The target is a nucleoplasmin-like domain-containing protein from Entamoeba.

Target sequence: MKIVSFNLNNKKPLKITTVHSQYILRTISYSGDDSIVVFIVPEGKKPMRICRMNGSGSSEYLLPIDKNVSFMLKGKGTVTLTFTEHLLVSNDDTVSYMCDVITESDREKML

Starting minibinder sequence: SDEEEYLEFADYFVKLYMEYLKKTGQLDQAPEARKIFLNLAGRESERVEKIVAGIIDYYENKVKNN

Here is the predicted structure of the unmutated complex.
């Protein structure tokens, strides 16, 4: 199991694509003093609100990350999204540890 | 509405997690997951919490009965 964190701000969506591992969103954290809203945008779906925070705070989740999802922030500042990576149990005898929580820039590196 | 937007997310969230628990043979973790779902839903409202409790029951039954 591996812990991975990414920052999300209101200027650019955070895109995540998983390939060999199951990622689970564990925590959304905010250390600002404004009101913010976090959305998830699964592929082919419209934005859905995950949480709202007025000032600093955190929320615990167990959200498995399906293939292509994006996260968006409404409000000023930065939130931190923390995931755990789990190896796929139903894979072959050789489990490849390719932890690919992929941002848009990381996707270009892989092509 | 704000509550309706959260309920869309809650339906998506509970569905995915129950399917994940079934796929990984971890359905015995459903009681702990229920606590997390209801804690989050309760932050929205008592109404949302009751609706989410029903959503949890629905998807848990669905994955157990295949």
């Amino acid at each position: 199991m591996k812990i991975v964190s990414f920052n999300l701000n209101n200027k650019k969506p955070l895109k995540i694509t998983t390939v060999h591992s199951q990622y689970i969103l564990r925590t959304i954290s905010y250390s600002g003093d404004d009101s913010i809203v976090v959305f998830i945008v699964p592929e082919g779906k419209k934005p859905m609100r995950i949480c709202r925070m007025n000032g600093s705070g955190s929320s615990e989740y167990l959200l498995p990350i399906d293939k292509n999802v994006s996260f968006m922030l409404k409000g000023k500042g930065t939130v931190t999204l923390t995931f755990t990576e789990h190896l796929l149990v139903s894979n072959d005898d050789t489990v490849s540890y390719m932890c690919d929580v992929i941002t848009e820039s990381d996707r270009e590196k892989m092509l | 509405s704000d509550e309706e937007e959260y309920l869309e997310f809650a339906d998506y969230f509970v569905k995915l997690y129950m399917e994940y628990l079934k796929k990984t043979g971890q359905l015995d973790q459903a009681p702990e997951a229920r606590k997390i779902f209801l804690n989050l839903a309760g932050r929205e409202s008592e109404r949302v919490e009751k609706i989410v409790a029903g959503i949890i029951d629905y998807y848990e039954n669905k994955v157990k009965n295949n």

Every structure and outcome described here is a computed prediction, and none has been measured.

## Design 1: Y6E

What happens when Y6E puts an acid in place of an aromatic ring in the binder's first helix?

Result: The calculation strongly disfavors it. Binder Tyr6 rests against target Arg49. Glutamate might seem a natural partner for arginine, yet the mutant cannot be placed reliably on the target, which suggests that charge is no substitute for the ring. The starting design remains the reference, the best so far and the basis for the next mutation.

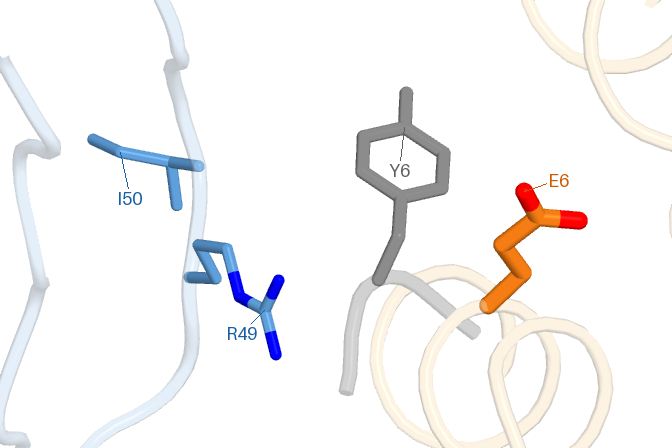
Y6E near target Arg49 and Ile50, with the old side chain gray, the new one orange and target residues blue. In every panel, a dashed line is a polar contact in that particular model; a bond that most other predictions lack is treated as absent in the text.

## Design 2: L16K

How does the first helix respond when L16K introduces a positive charge?

Result: Predicted affinity is higher. Binder Leu16 touches target Pro64, whereas the longer lysine reaches target Asp66 and forms a salt bridge. That charge pair probably explains the gain, and this design becomes the reference.

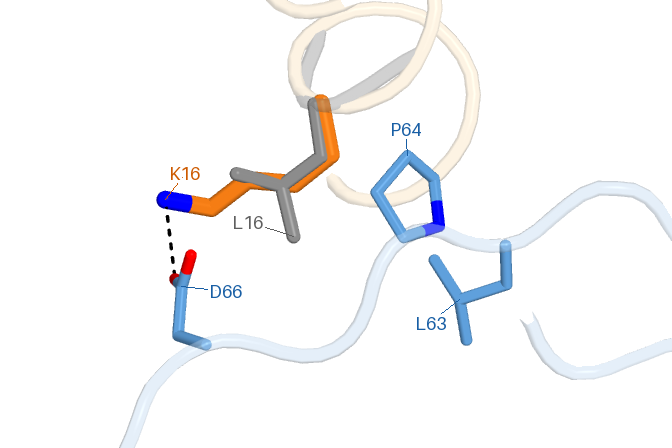
L16K beside target Leu63, Pro64 and Asp66.

## Design 3: D2Y

What does D2Y do by replacing an acid near the binder's N-terminus?

Result: It is expected to reduce affinity. Binder Asp2 forms salt bridges with target Arg49 and Arg52. Tyrosine keeps the backbone hydrogen bond to Arg49 and leans on Arg52, but cannot pair with their charges, which is the likely cost. Binder Tyr6 also loses contact with target Arg49.

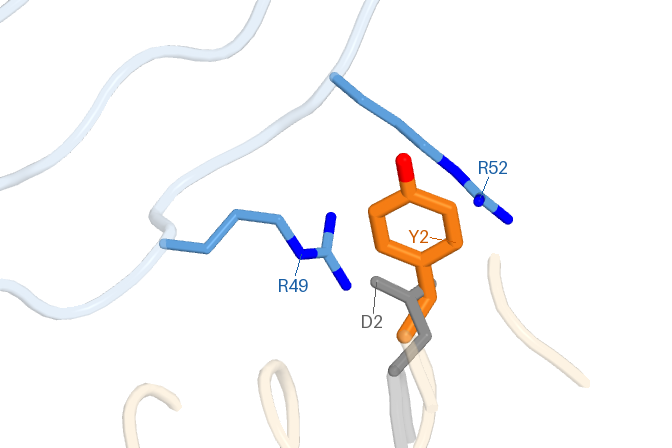
D2Y with target Arg49 and Arg52.

## Design 4: Y12I

How does a branched aliphatic side chain compare with a ring when Y12I alters the first helix?

Result: The mutation is predicted to destabilize the complex greatly. Binder Tyr12 covers a nonpolar patch of target Pro42, Met48 and Leu63, and with isoleucine no dependable binding mode emerges. Though hydrophobic, isoleucine may lack the reach to span this patch.

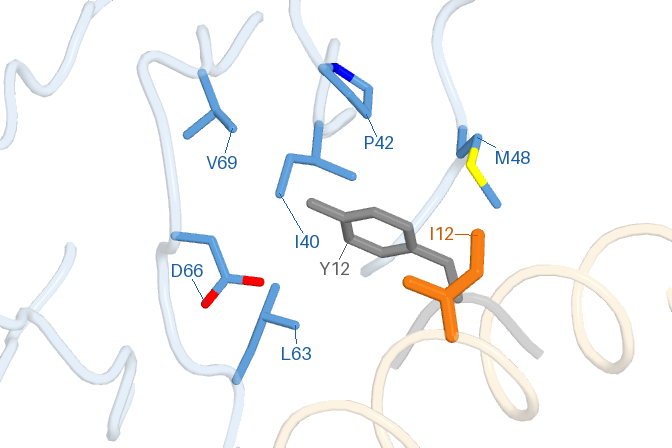
Y12I among target Ile40, Pro42, Met48 and Leu63.

## Design 5: Y17A and D28S

What follows when Y17A trims a ring from the first helix and D28S removes a charge from the second?

Result: The pair is strongly favored by the calculation and joins the reference. Binder Tyr17 lies against target Leu62 and Pro64, which alanine only grazes. Binder position 28 has no lasting target contact in either form.

Nearby, binder Lys16 shifts its packing from target Asp66 to Leu63 while keeping the salt bridge. Binder Ile36 trades target Leu62 for Tyr61, and binder Arg43 gains a hydrogen bond to the backbone of target Ser58. Removing the ring may let the helices settle better, but neither mutation is tested alone, so neither can take the credit.

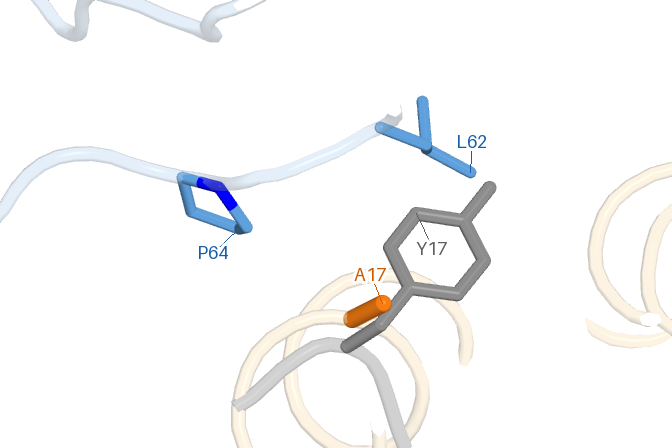
Y17A next to target Leu62 and Pro64.

## Design 6: K16L

In this new setting, what comes of restoring the original leucine with K16L?

Result: Predicted affinity is much lower. Binder Leu16 touches target Pro64 and Asp66 but cannot form lysine's salt bridge. Binder Phe9 and Tyr12 gain contacts, while binder Asp2 and Tyr6 let go of target Arg49. The added contacts apparently do not make up for these losses.

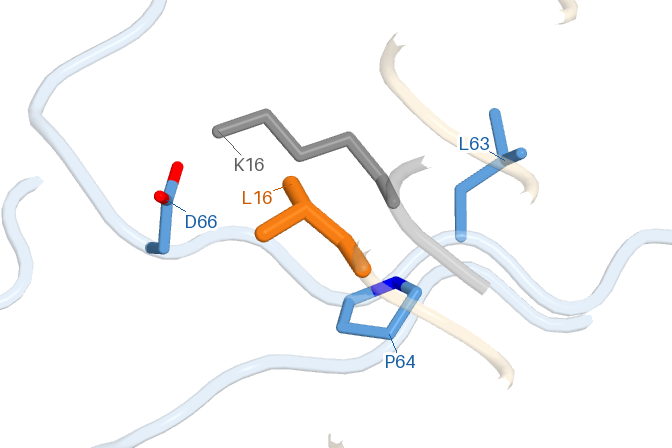
K16L with target Leu63, Pro64 and Asp66.

## Design 7: I36Y

What is the effect of I36Y, which brings a large ring into the second helix?

Result: A large reduction in affinity is expected. Binder Ile36 sits against target Glu60 and Tyr61, whereas tyrosine meets target Leu62 and the whole binder shifts. Binder Glu5 gains a salt bridge to target Arg49, but binder Asp2 loses its own, and binder Tyr6 and Phe9 leave that arginine. The ring seems to fit only by disturbing distant contacts.

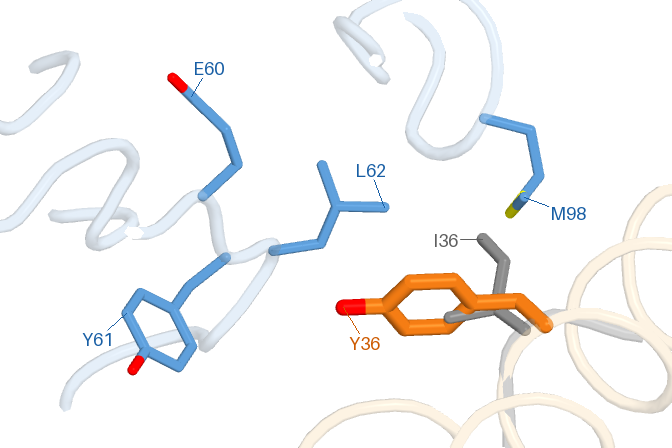
I36Y near target Glu60, Tyr61 and Leu62, with the old binder laid onto the new pose.

## Design 8: A17G and Y20F

Suppose A17G removes a methyl group and Y20F a hydroxyl, both in the first helix: how does the design fare?

Result: The calculation disfavors it. Binder Gly17, like alanine, only brushes target Leu62 and Pro64. Binder Phe20 keeps tyrosine's contacts with target Ile24 and Pro64 but exchanges Cys99 for Gln22. Glycine may loosen the helix, or the hydroxyl may matter, and this design cannot separate the two.

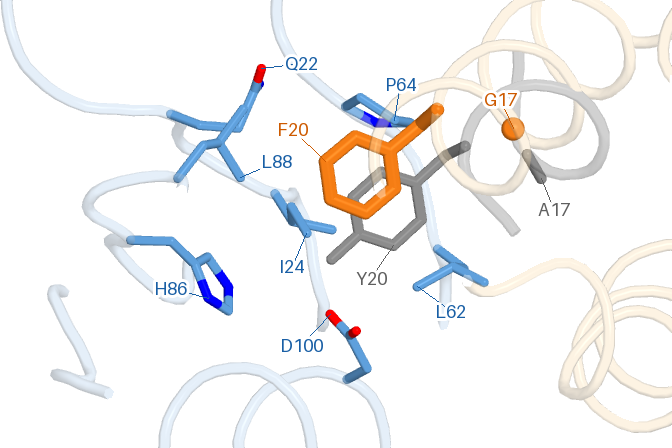
A17G and Y20F with target Gln22, Ile24, Leu62 and Pro64.

## Design 9: I36N

What if I36N gives the second helix a small polar amide?

Result: The complex is predicted to be far less stable. The binder no longer takes up a well-defined position. Asparagine offers little nonpolar surface and is a poor helix former, so it probably cannot reproduce the fit of binder Ile36 against target Glu60 and Tyr61.

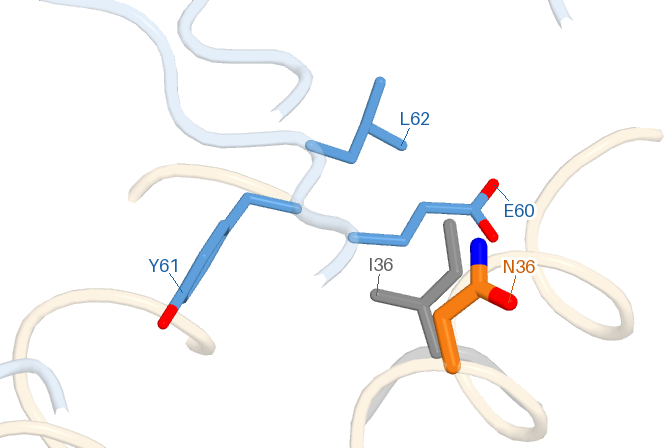
I36N overlaid on the reference pose, beside target Glu60, Tyr61 and Leu62.

## Design 10: Q29K

Does it matter if Q29K adds a positive charge early in the second helix?

Result: Predicted affinity is about the same, and the reference keeps Gln29. Both side chains touch target Val101, presumably through the methylene groups they have in common, and lysine forms no salt bridge.

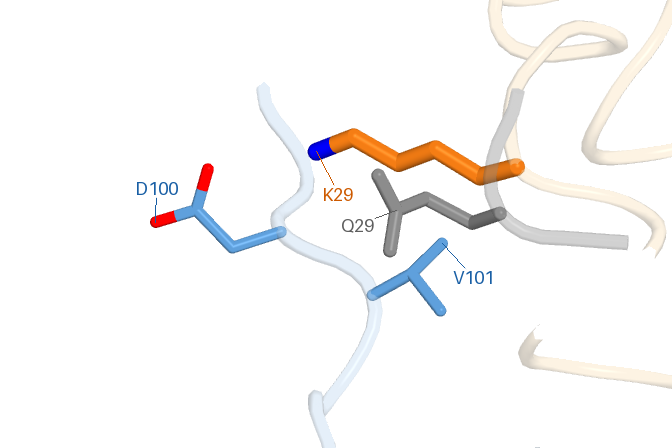
Q29K near target Asp100 and Val101.

## Design 11: F9V and Y12E

What happens when F9V and Y12E exchange two rings of the first helix for a small hydrophobe and an acid?

Result: Together they are heavily disfavored by the calculation. Binder Phe9 ordinarily contacts target Ile40, Arg49, Ile50, Tyr61 and Leu63, while binder Tyr12 covers the adjoining patch. Without them, no trustworthy arrangement of the complex appears. Valine probably leaves a gap and glutamate brings charge to a nonpolar surface, though their shares of the loss are unknown.

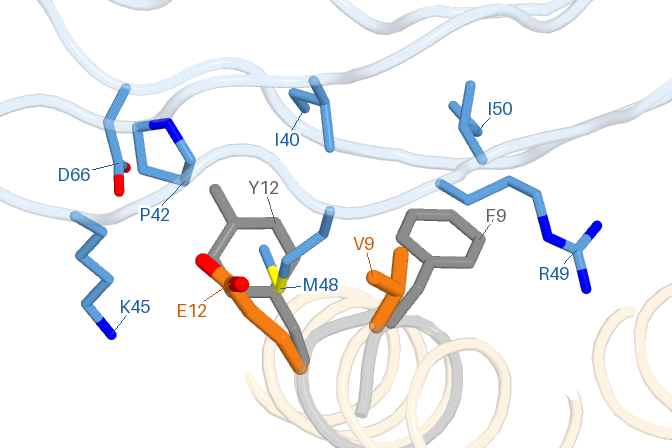
F9V and Y12E overlaid on the reference pose, with target Ile40, Pro42, Met48, Arg49 and Ile50.

## Design 12: I36H

How does a compact polar ring, introduced by I36H, perform in the second helix?

Result: It is expected to reduce affinity sharply. Histidine retains isoleucine's contacts with target Glu60 and Tyr61 and adds a hydrogen bond to the Glu60 backbone. However, binder Lys16 leaves target Leu63, and binder Arg43 loses its bond to target Ser58. Taken with tyrosine and asparagine, this suggests that the site prefers isoleucine's aliphatic shape.

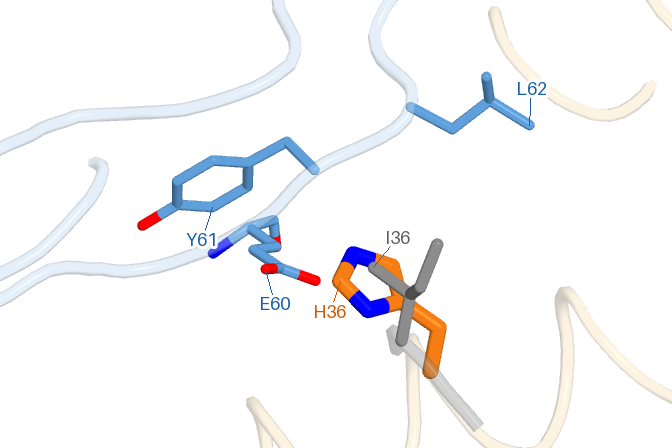
I36H against target Glu60, Tyr61 and Leu62.

## Design 13: K16M

Methionine is long and flexible like lysine, but neutral, so what does K16M do in the first helix?

Result: The calculation disfavors it by a wide margin. Binder Met16 touches target Pro64, giving up lysine's contact with target Leu63 and the salt bridge to Asp66. Since leucine fares similarly, the charge appears to be what counts.

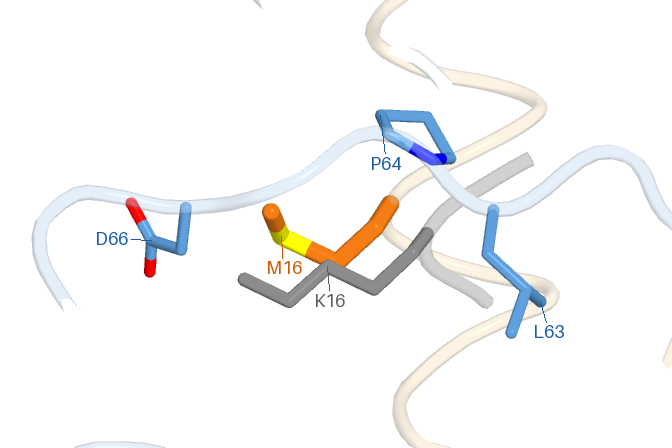
K16M alongside target Leu63, Pro64 and Asp66.

## Design 14: F9L

What changes when F9L keeps this first-helix position hydrophobic but removes its ring?

Result: Predicted affinity is far lower. The model finds no convincing placement for the binder. Leucine probably cannot fill the space that binder Phe9 occupies among target Ile40, Arg49, Ile50, Tyr61 and Leu63. Here the loss occurs even with binder Tyr12 intact.

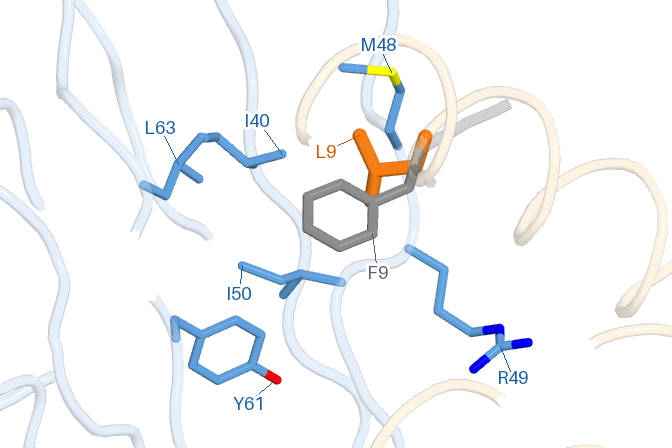
F9L overlaid on the reference pose, among target Ile40, Arg49, Ile50, Tyr61 and Leu63.

## Design 15: L40K

What does a leucine-to-lysine mutation, L40K, bring to the second helix?

Result: It is predicted to destabilize the complex severely. Binder Leu40 nestles against target Ser59 and Tyr61. Lysine still touches Tyr61 and makes hydrogen bonds to target Ser59 and the Glu60 backbone. Yet binder Arg43 loses its bonds to target Ser58 and Ser59, and binder Ile36 leaves target Tyr61. The lysine seems to gain its contacts at its neighbors' expense.

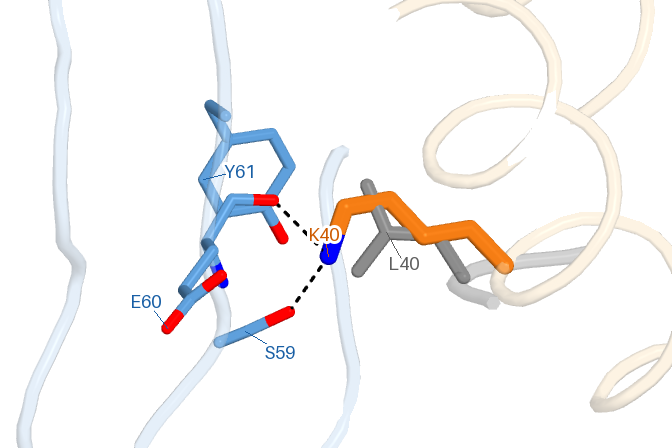
L40K with target Ser59, Glu60 and Tyr61.

## Design 16: E44D

How much difference does E44D make, shortening a second-helix acid by one methylene?

Result: Affinity is expected to fall steeply. Both acids form a salt bridge with target Arg49, but with aspartate the binder moves. Binder Phe37 now reaches target Leu63, while target Arg49 loses its packing with binder Tyr6 and Phe9 and its backbone hydrogen bond with binder Asp2. Keeping the bridge with a shorter side chain may pull the interface out of alignment.

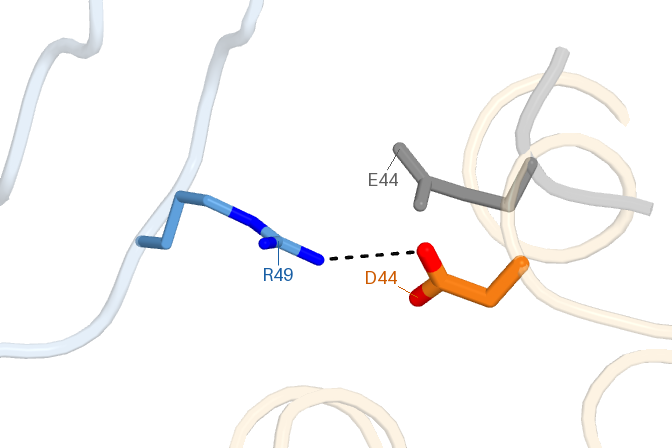
E44D beside target Arg49.

## Design 17: K23L

What if K23L makes a position late in the first helix hydrophobic?

Result: The calculation is essentially indifferent, and the reference keeps Lys23. Neither side chain makes persistent contact with the target, so there is probably little to gain or lose.

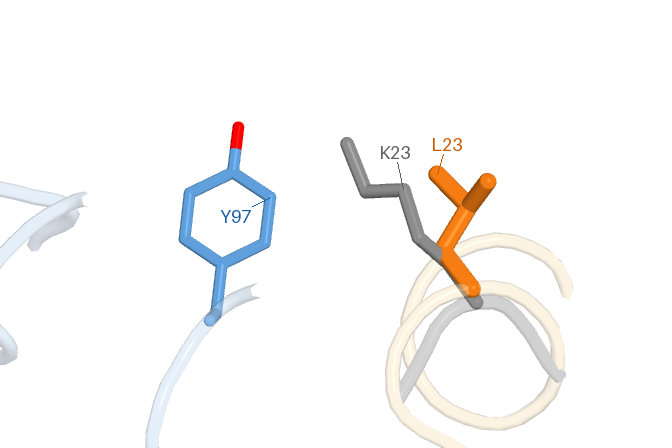
K23L near target Tyr97.

## Design 18: K16L and Q29L

How does the binder fare with a new leucine in each helix, through K16L and Q29L?

Result: This combination has much lower predicted affinity. Binder Leu16 again touches target Pro64 and Asp66 without a salt bridge, and binder Leu29 gives up glutamine's contact with target Val101. K16L alone causes a large loss, so Q29L evidently does not rescue it, although its own effect is unclear.

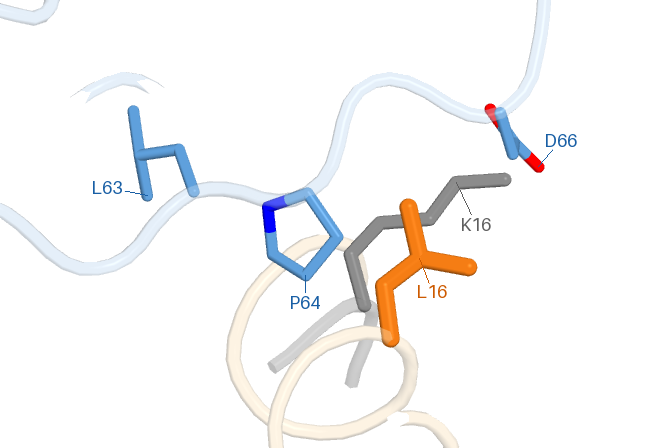
K16L shown with target Leu63, Pro64 and Asp66.

## Design 19: F13H

What happens when F13H exchanges a nonpolar ring in the first helix for a polar one?

Result: The mutation is expected to enhance affinity, and this design becomes the reference. Binder Phe13 lies against target Tyr61, Leu62 and Leu63. Histidine stays against Tyr61 and Leu63 and forms a hydrogen bond to the Leu62 backbone. Binder Ala17 and Leu21 also close onto target Leu62, and binder Glu5 meets target Arg49. The gain plausibly comes from satisfying a backbone polar group while preserving ring packing.

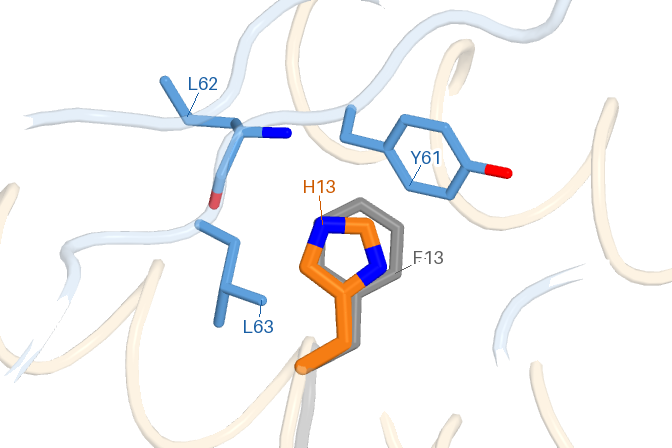
F13H with target Tyr61, Leu62 and Leu63.

## The resulting binder

The best design overall is Design 19, which carries F13H, L16K, Y17A and D28S. Its interface is modelled with confidence, and its predicted affinity is far higher than that of the starting design.

Final sequence: SDEEEYLEFADYHVKKAMEYLKKTGQLSQAPEARKIFLNLAGRESERVEKIVAGIIDYYENKVKNN

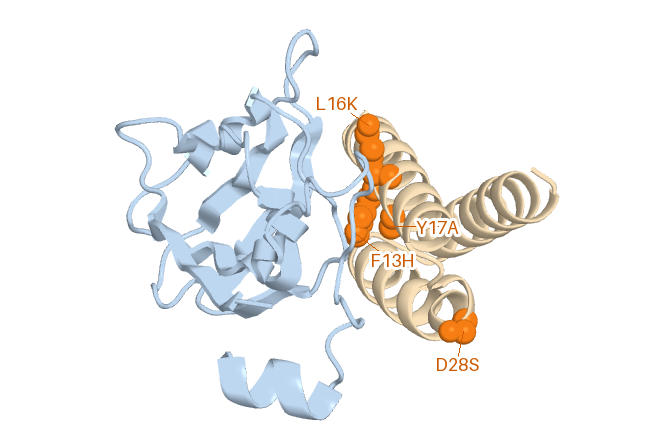
The whole final complex, with the target pale blue, the binder pale orange and side chains that differ from the start as orange spheres.

## What does this target want from a binder?

The predictions favor aromatic rings along the binder's first helix: Tyr6 against target Arg49, and Phe9 and Tyr12 over the nonpolar surface around target Ile40, Met48 and Leu63. On the second helix they favor aliphatic Ile36 and Leu40 against target Tyr61.

Around this core, they favor precisely placed polar groups. Binder Asp2 and Glu44 pair with target Arg49, binder Lys16 pairs with target Asp66, and binder His13 bonds to the backbone of target Leu62. Alanine appears to suit binder position 17, though it arrives only together with D28S.

The calculations argue against replacing the core rings with smaller or acidic side chains, neutralizing binder Asp2 or Lys16, shortening binder Glu44, or putting bulky or polar groups at binder positions 36 and 40. A new hydrogen bond seems to help only when the surrounding interface stays largely intact.